# Reading a minibinder interface, one substitution at a time

The starting design was a 73-residue minibinder modelled against a cupin type-2 domain-containing protein from the Rhizobium/Agrobacterium group.

Target sequence: MMSNSFVKMHGGEEAKRFFVLGDRVERRLRISGTWLNIFDVTVPSGSRTPKHAHASPEVFRILEGSLTIWRLTDNGPEEIEASAGDIVTIPPFMVHGYANRGTSPAVFSAVVDLEMAEFIEAEGATEPPKTSPSTETIARMTAAANAYGITILAA

Starting design: MALDFVDEEEMFIAGKILAKASRMLKREGYNVRDKTLVDGLEKTGKPAKEITDEEIDELVEYVKKKIEEEEKR

Modelled complex:
Amino acid sequence: MMSNSFVKMHGGEEAKRFFVLGDRVERRLRISGTWLNIFDVTVPSGSRTPKHAHASPEVFRILEGSLTIWRLTDNGPEEIEASAGDIVTIPPFMVHGYANRGTSPAVFSAVVDLEMAEFIEAEGATEPPKTSPSTETIARMTAAANAYGITILAA
Amino acid sequence: MALDFVDEEEMFIAGKILAKASRMLKREGYNVRDKTLVDGLEKTGKPAKEITDEEIDELVEYVKKKIEEEEKR
């Protein structure tokens, strides 16, 4: 059984939970003295990210369900259908996004840098959203992301 | 420009520039905040597709200078 087991967090409270554009994001690891952070992300059915880019590389290890990951490579756009056990990487500044096109939640573990972690912790909601994000919420998140060096393709 | 991309091609090219600048800085041991890189690119005032290799070198030097100024404060 795939579980929500986690590595004990360094110097802190139990795992902290945030909500980013409707996705649940749980802090699992922050390694003191490094930029390395691990979050578990739960993506509800139908949830998707905008296309975006950032300096943080990302390593996605799919834990549960399936996730469509879009990447803009030197050979053009590429869609990857990833399921439990798969690992997908995002190089620094590669334009990418993901979507859960399935009918059940998808869960992945993400390795990210400190600046991405700071964004999640600063801008993530502490309560689950009641509805899908509004256009204004998306615009606000875009502006907040830009302050952390995350660029987002306007829809 | 870096804050609100409306063009997928522009975003792609900007990404390659930022990735190159980031690699150059990391090779020299700098720990660079993402926003400083993006700000440096934005200061060129030109579309990413018009940025030359020489201007990428200038971006790298700009970022080094910003880091060094911050360390003196």
């Amino acid at each position: 059984m795939m579980s929500n087991s986690f590595v004990k967090m360094h110097g802190g409270e139990e795992a902290k939970r945030f909500f980013v554009l409707g996705d649940r994001v749980e802090r699992r690891l922050r390694i003191s003295g490094t930029w390395l952070n691990i979050f578990d992300v739960t993506v509800p059915s139908g949830s998707r990210t905008p296309k975006h880019a950032h300096a943080s590389p990302e390593v996605f290890r799919i834990l549960e369900g399936s996730l469509t990951i879009w990447r803009l490579t030197d050979n053009g756009p590429e869609e990857i259908e990833a399921s439990a056990g798969d690992i997908v990487t995002i190089p620094p500044f590669m334009v990418h996004g993901y979507a859960n096109r399935g009918t059940s939640p998808a869960v992945f573990s993400a390795v990210v840098d400190l600046e991405m972690a700071e964004f999640i912790e600063a801008e993530g909601a502490t309560e689950p959203p009641k509805t899908s994000p509004s256009t204004e919420t998306i615009a606000r998140m875009t502006a907040a992301a830009n302050a952390y060096g995350i660029t987002i393709l306007a829809a | 420009m870096a804050l609100d991309f409306v063009d997928e091609e522009e975003m792609f090219i900007a990404g390659k520039i930022l990735a190159k600048a980031s690699r150059m800085l990391k090779r020299e041991g700098y720990n660079v905040r993402d926003k400083t890189l993006v700000d440096g690119l934005e200061k060129t005032g030109k579309p990413a597709k018009e940025i030359t290799d020489e201007e990428i070198d200038e971006l790298v030097e700009y970022v080094k200078k910003k880091i060094e100024e911050e360390e003196k404060r």

The binder met its target with two helices and an N-terminal loop. The first helix lay across the target's Trp70, Leu72, Phe93, Val95 and the strand from Thr151 to Leu153, forming salt bridges with Lys51 and Asp74. The second helix also touched target Phe93, along with Ala55, Glu115, Ala147 and Gly149, while the loop rested against target Thr151.

All structures and outcomes here came from computation, and no affinity was measured. Each round made one substitution in the incumbent, the best design up to that point, and compared the two.

## The N-terminal loop and the start of the first helix

Round 1 tested E8N. The binder's Glu8 formed a salt bridge with target Lys51 and lay against Trp70, Leu72 and Leu153. With E8N in place, the binder was predicted to underperform the incumbent. The variant could not be placed reliably on the target, so its contacts were unknown. Asparagine is shorter and neutral, and probably could not stand in as the lysine's partner.

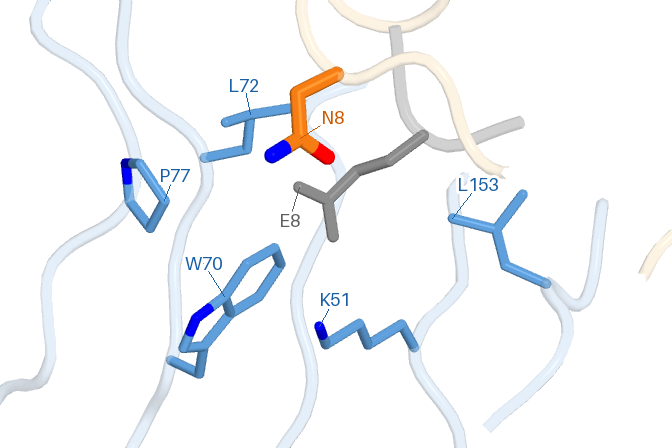
E8N, with the old side chain in gray, the new one in orange, and target residues including Lys51, Trp70, Leu72 and Leu153 in blue. Throughout, dashed lines are the polar contacts of just the one model drawn; the text follows the consensus of the predictions, so the two can differ.

Round 2 made D7P in the loop just before the first helix, where the binder's Asp7 only grazed target Leu153. The takeaway for D7P was that predicted binding deteriorated. No dependable pose emerged, and so faint an original contact explained little. Proline may have restricted the backbone at the entrance to the helix.

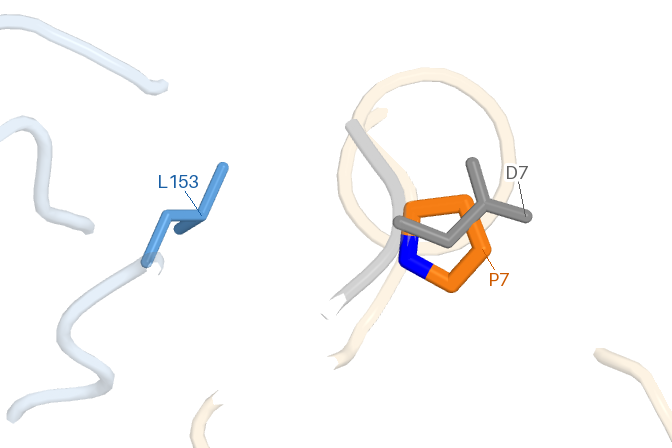
D7P beside target Leu153.

Round 3 introduced D4T. The binder's Asp4, in the same loop, brushed target Asn146 and Ala154. In the predictions, the D4T mutant looked like a large improvement, and it became the incumbent. Thr4 hydrogen-bonded to target Asn146 and rested on Ala154. The backbones of binder Leu3 and Phe5 gained hydrogen bonds to the backbone of target Ile152, although binder Met11 lost contact with target Ala53. Threonine suits an extended backbone better than aspartate does, which may have helped the loop pair with the target's strand.

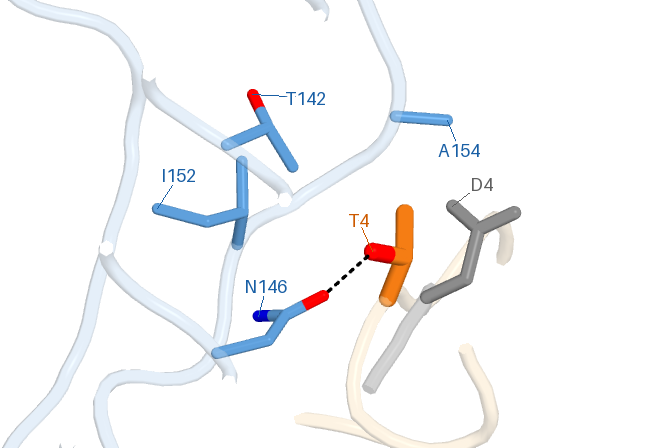
D4T with target Thr142, Asn146, Ile152 and Ala154.

## Hydrophobic contacts at target Phe93 and Thr151

Round 4 tried L37I in the second helix, where the binder's Leu37 leaned on target Phe93. L37I brought essentially no change in predicted binding, and leucine stayed. Ile37 had no consistent contact with the target, suggesting that this packing was dispensable when a similar hydrophobic residue filled the position.

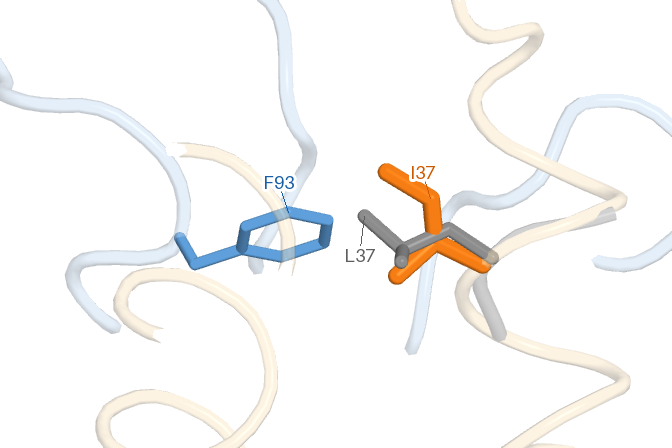
L37I next to target Phe93.

Round 5 tested F5L. The binder's Phe5 lay against target Thr151, and its backbone hydrogen-bonded to those of target Ile152 and Ala154. With F5L in place, the binder was predicted to fall far short of the incumbent. Its position on the target became uncertain. Leucine can make the same backbone bonds, so the likely loss was the broad aromatic ring, which may have steadied the loop along the strand.

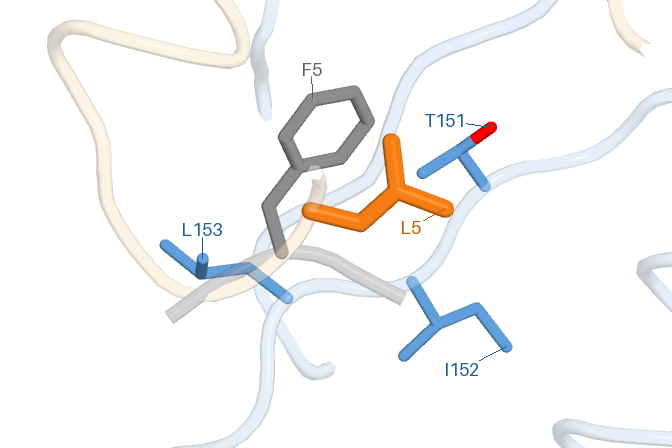
F5L alongside target Thr151, Ile152 and Leu153.

Round 6 made L18I in the first helix, where the binder's Leu18 touched target Phe93. The takeaway for L18I was that computed binding deteriorated sharply. There was no trustworthy pose to inspect. Isoleucine is as large as leucine but branches closer to the backbone, and that shape may have fitted poorly in the helix or against the target's ring.

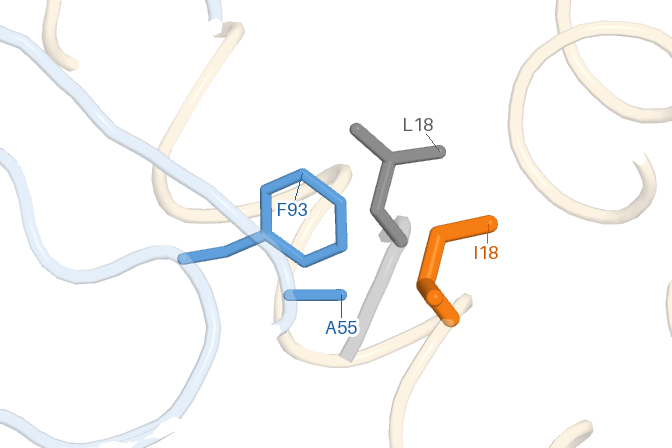
L18I with target Ala55 and Phe93.

## Charged contacts around target Glu115 and Lys51

Round 7 introduced D34H at the start of the second helix. The binder's Asp34 touched target Ala55 and Glu115 and made a backbone hydrogen bond to the latter, with its negative charge near those of target Asp113 and Glu115. The D34H mutant looked like an improvement in predicted binding and became the incumbent. His34 kept the packing and the backbone bond, reached target Ser56, and hydrogen-bonded to Asp113. Removing an acid from an acidic neighbourhood probably relieved repulsion.

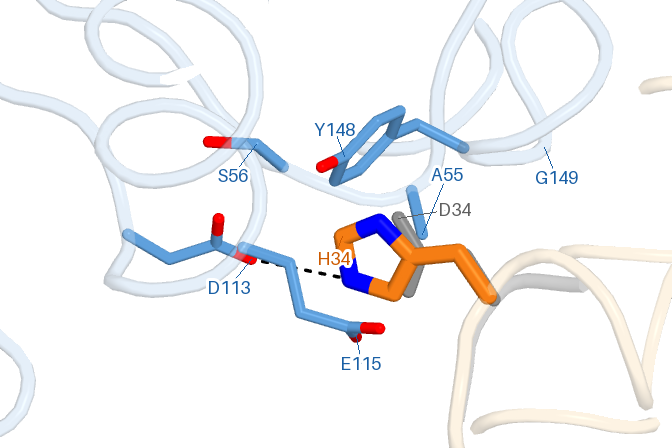
D34H among target residues including Ala55, Ser56, Asp113 and Glu115.

Round 8 tried R33Y in the adjoining loop. The binder's Arg33 lay against target Glu115 and formed salt bridges with Glu115 and Glu118. R33Y gave a worse predicted binder. Tyr33 only skimmed target Glu115. Elsewhere, binder Leu3 gained a backbone hydrogen bond to target Asn146 and binder Val38 reached target Phe93, while binder Ala19 and Lys35 lost their respective contacts with target Phe93 and Asn146. A bulky, neutral ring seemed a poor match for this acidic surface.

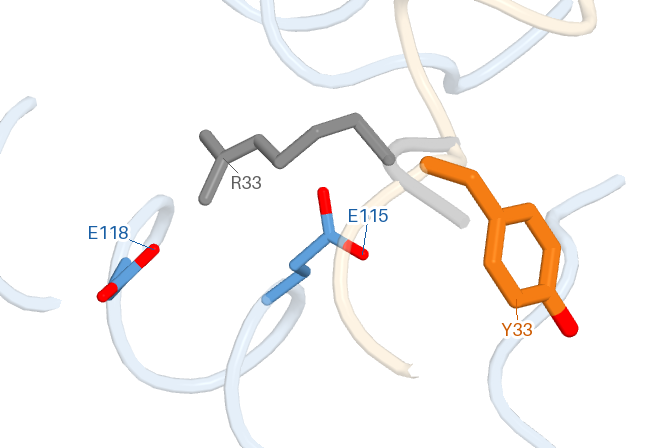
R33Y with target Glu115 and Glu118.

Round 9 tested E8D. The binder's Glu8 still paired with target Lys51 and rested on Trp70, Leu72 and Leu153. With E8D in place, the binder underperformed the incumbent by a wide computed margin. Asp8 made no salt bridge and scarcely reached those hydrophobic residues. Because the charge was unchanged, the result pointed to length: glutamate's extra methylene probably supplied both reach and packing surface.

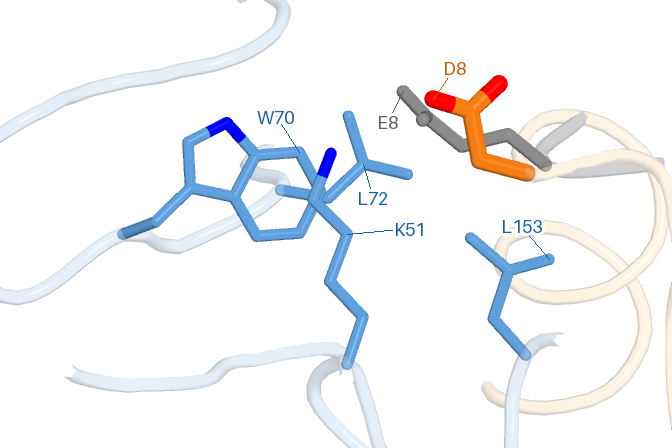
E8D with target Lys51, Trp70, Leu72 and Leu153.

Round 10 made R33E, reversing the charge of the binder residue that bridged to target Glu115 and Glu118. The takeaway for R33E was that modelled binding weakened. Glu33 kept only a glancing contact with target Glu115, and binder Leu3 no longer packed against target Thr151. The new carboxylate was probably repelled by the target's glutamates.

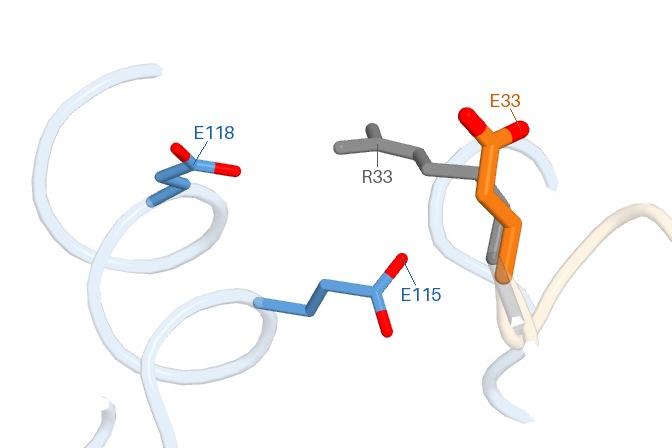
R33E beside target Glu115 and Glu118.

Round 11 introduced H34G. The binder's His34 touched target Ala55, Ser56 and Glu115, with a hydrogen bond to Asp113 and a backbone hydrogen bond to Glu115. As modelled, the H34G mutant looked like a major improvement, and it took over as incumbent. Gly34 kept only the backbone bond. Binder Lys35 gained its own backbone hydrogen bond to target Glu115 and lost contact with Asn146. Having no side chain here may have let the start of the helix settle against the glutamate, while still avoiding the original aspartate's repulsion.

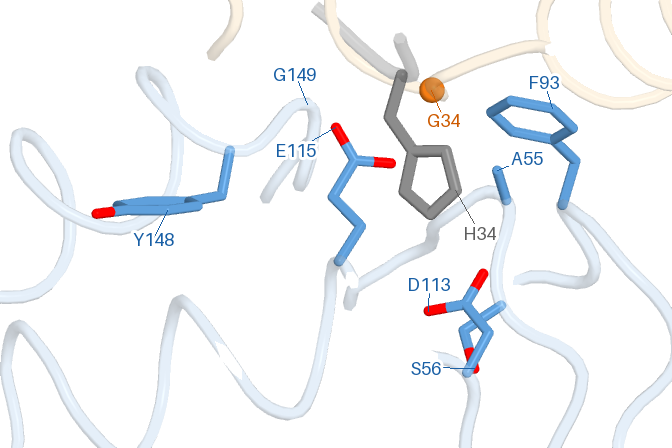
H34G among target residues including Ala55, Ser56, Asp113 and Glu115.

Round 12 tried R33Q, replacing the binder arginine that still formed salt bridges with target Glu115 and Glu118. R33Q produced no appreciable change in predicted binding, so arginine stayed. Gln33 just brushed target Glu115, and binder Ala19 lost contact with target Phe93. Lost salt bridges alone therefore could not explain all the results at this position. Glutamine may have been tolerated because it is flexible and uncharged, or because binder Gly34 was now next door.

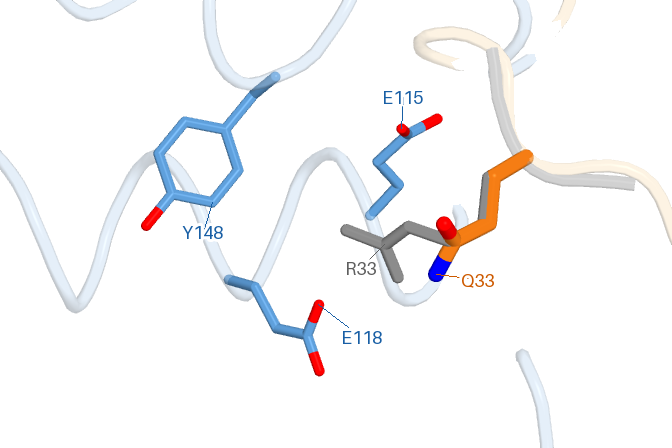
R33Q with target Glu115, Glu118 and Tyr148.

## The binder's loops

Round 13 tested L3F. The binder's Leu3 made only faint contact with target Asn146, Thr151 and Ile152. With L3F in place, the binder roughly matched the incumbent in the predictions, and the substitution was not kept. Phe3 lay on target Thr151 and made a backbone hydrogen bond to Asn146, while binder Met11 regained target Ala53. The contacts did not explain why these additions brought no benefit.

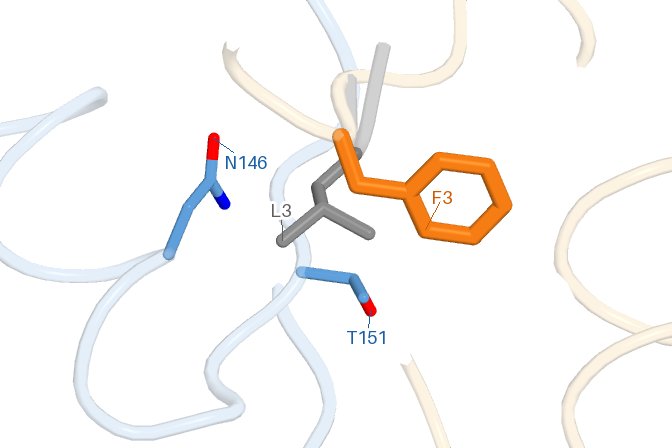
L3F beside target Asn146 and Thr151.

Round 14 made T4L. By this stage, the binder's Thr4 rested on target Ala154 without its earlier hydrogen bond to Asn146. The takeaway for T4L was that predicted binding held steady, and threonine remained. Leu4 touched target Ile152 and Ala154, and binder Phe5 gained contact with target Leu153. Since leucine served about as well, the benefit of D4T probably owed more to removing aspartate than to adding a hydroxyl.

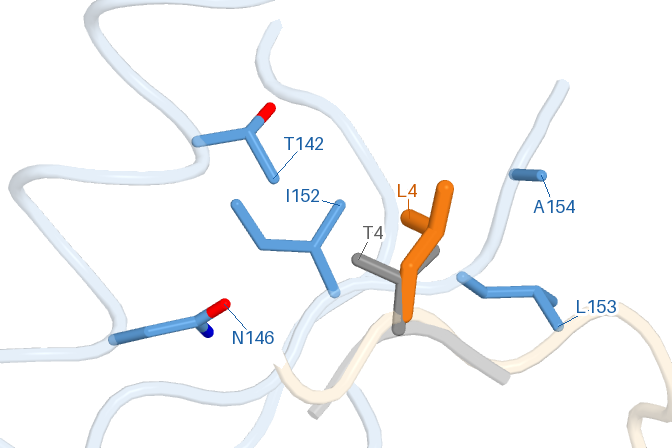
T4L with target residues including Asn146, Ile152, Leu153 and Ala154.

Round 15 introduced N31F in the loop before the second helix, where the binder's Asn31 grazed target Trp35. Honestly, the N31F mutant looked like a wash in the predictions, and it was not carried forward. Phe31 did settle against the tryptophan, but such a contact from a loop may have been too exposed or mobile to add much.

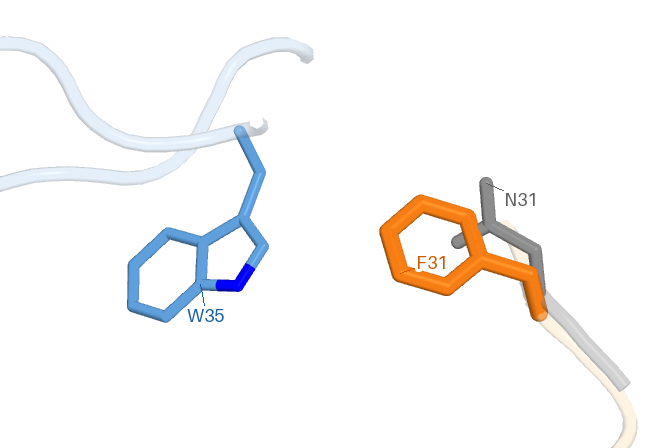
N31F next to target Trp35.

## The faces of the two helices

Round 16 tried E8V, replacing the binder glutamate that paired with target Lys51 and lay across Trp70, Leu72 and Leu153. E8V gave a far worse predicted binder. The variant adopted a different pose, in which Val8 merely brushed target Trp35. Short, branched and uncharged, valine probably could not hold the original arrangement. As with asparagine and aspartate, the result suggested that this site called for length and negative charge together.

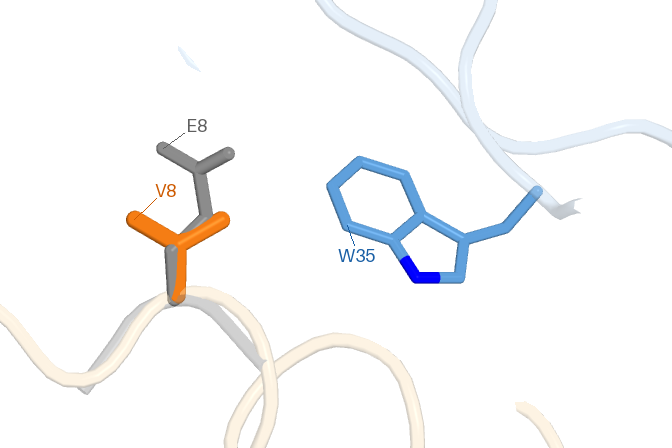
E8V near target Trp35, with the old binder laid onto the new pose.

Round 17 tested F12W. The binder's Phe12 covered target Leu72, Thr73 and Asp74. With F12W in place, the binder was predicted to perform about as well as the incumbent, which was retained. Trp12 touched target Leu72 and Asp74 but no longer Thr73. This surface apparently accepted either aromatic side chain without rewarding the larger one.

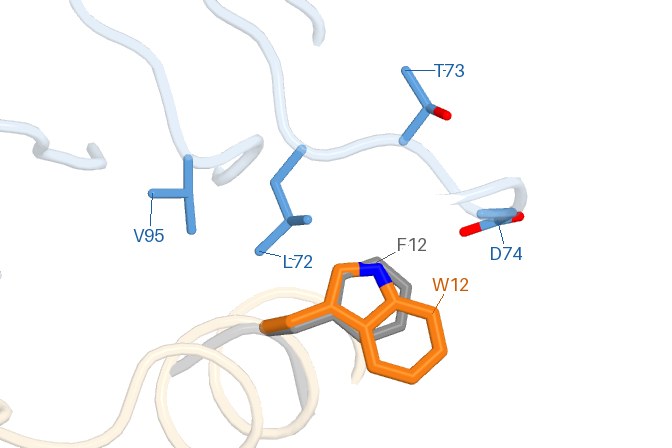
F12W with target Leu72, Thr73, Asp74 and Val95.

Round 18 made L37K, where the binder's Leu37 still rested on target Phe93. The takeaway for L37K was that predicted binding deteriorated greatly, and leucine stayed. The variant had no reliable placement. Isoleucine had given up steady contact here at no evident cost, so the likelier problem was lysine's charge in hydrophobic surroundings.

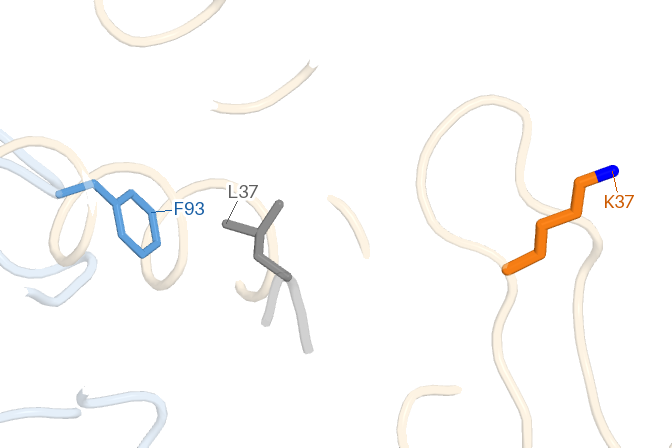
L37K near target Phe93, with the variant laid onto the earlier design's pose.

## The whole interface

The best design of the series carried D4T and D34G, the latter by way of histidine. It ranked far above the start in predicted binding, and its interface was modelled with confidence.

Final design: MALTFVDEEEMFIAGKILAKASRMLKREGYNVRGKTLVDGLEKTGKPAKEITDEEIDELVEYVKKKIEEEEKR

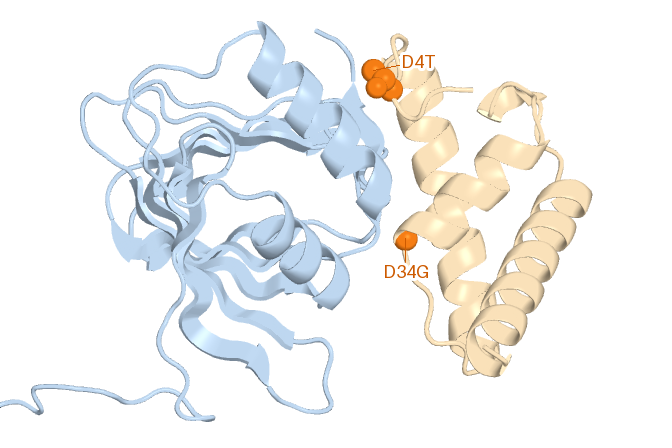
The final complex, with the target in pale blue, the binder in pale orange and the side chains that differ from the start as orange spheres.

The predictions favored an N-terminal loop paired backbone to backbone with target Ile152 and Ala154. That loop did best with phenylalanine at binder position 5 and an uncharged residue, threonine or leucine, at position 4. On the binder's first helix, they favored glutamate at 8 to reach target Lys51, an aromatic ring at 12 over target Leu72, and leucine at 18 against target Phe93. Binder Met11, Lys16, Ala19, Lys35 and Val38 also lined the interface, but their alternatives went untested.

At the acidic patch, the predictions favored glycine at binder position 34, with the backbone at the start of the second helix bonded to target Glu115. Alongside that glycine, arginine or glutamine served at position 33. Position 37 accepted either leucine or isoleucine.

The changes to avoid in the binder were acids at 4, 33 or 34, tyrosine at 33, proline at 7, shorter side chains at 8 and lysine at 37. Even the conservative-looking F5L and L18I were predicted to be very costly, while larger aromatic side chains at 3, 12 or 31 brought no clear gain. Overall, the predictions favored backbone hydrogen bonds, well-fitted side chains and compatible charge over added bulk.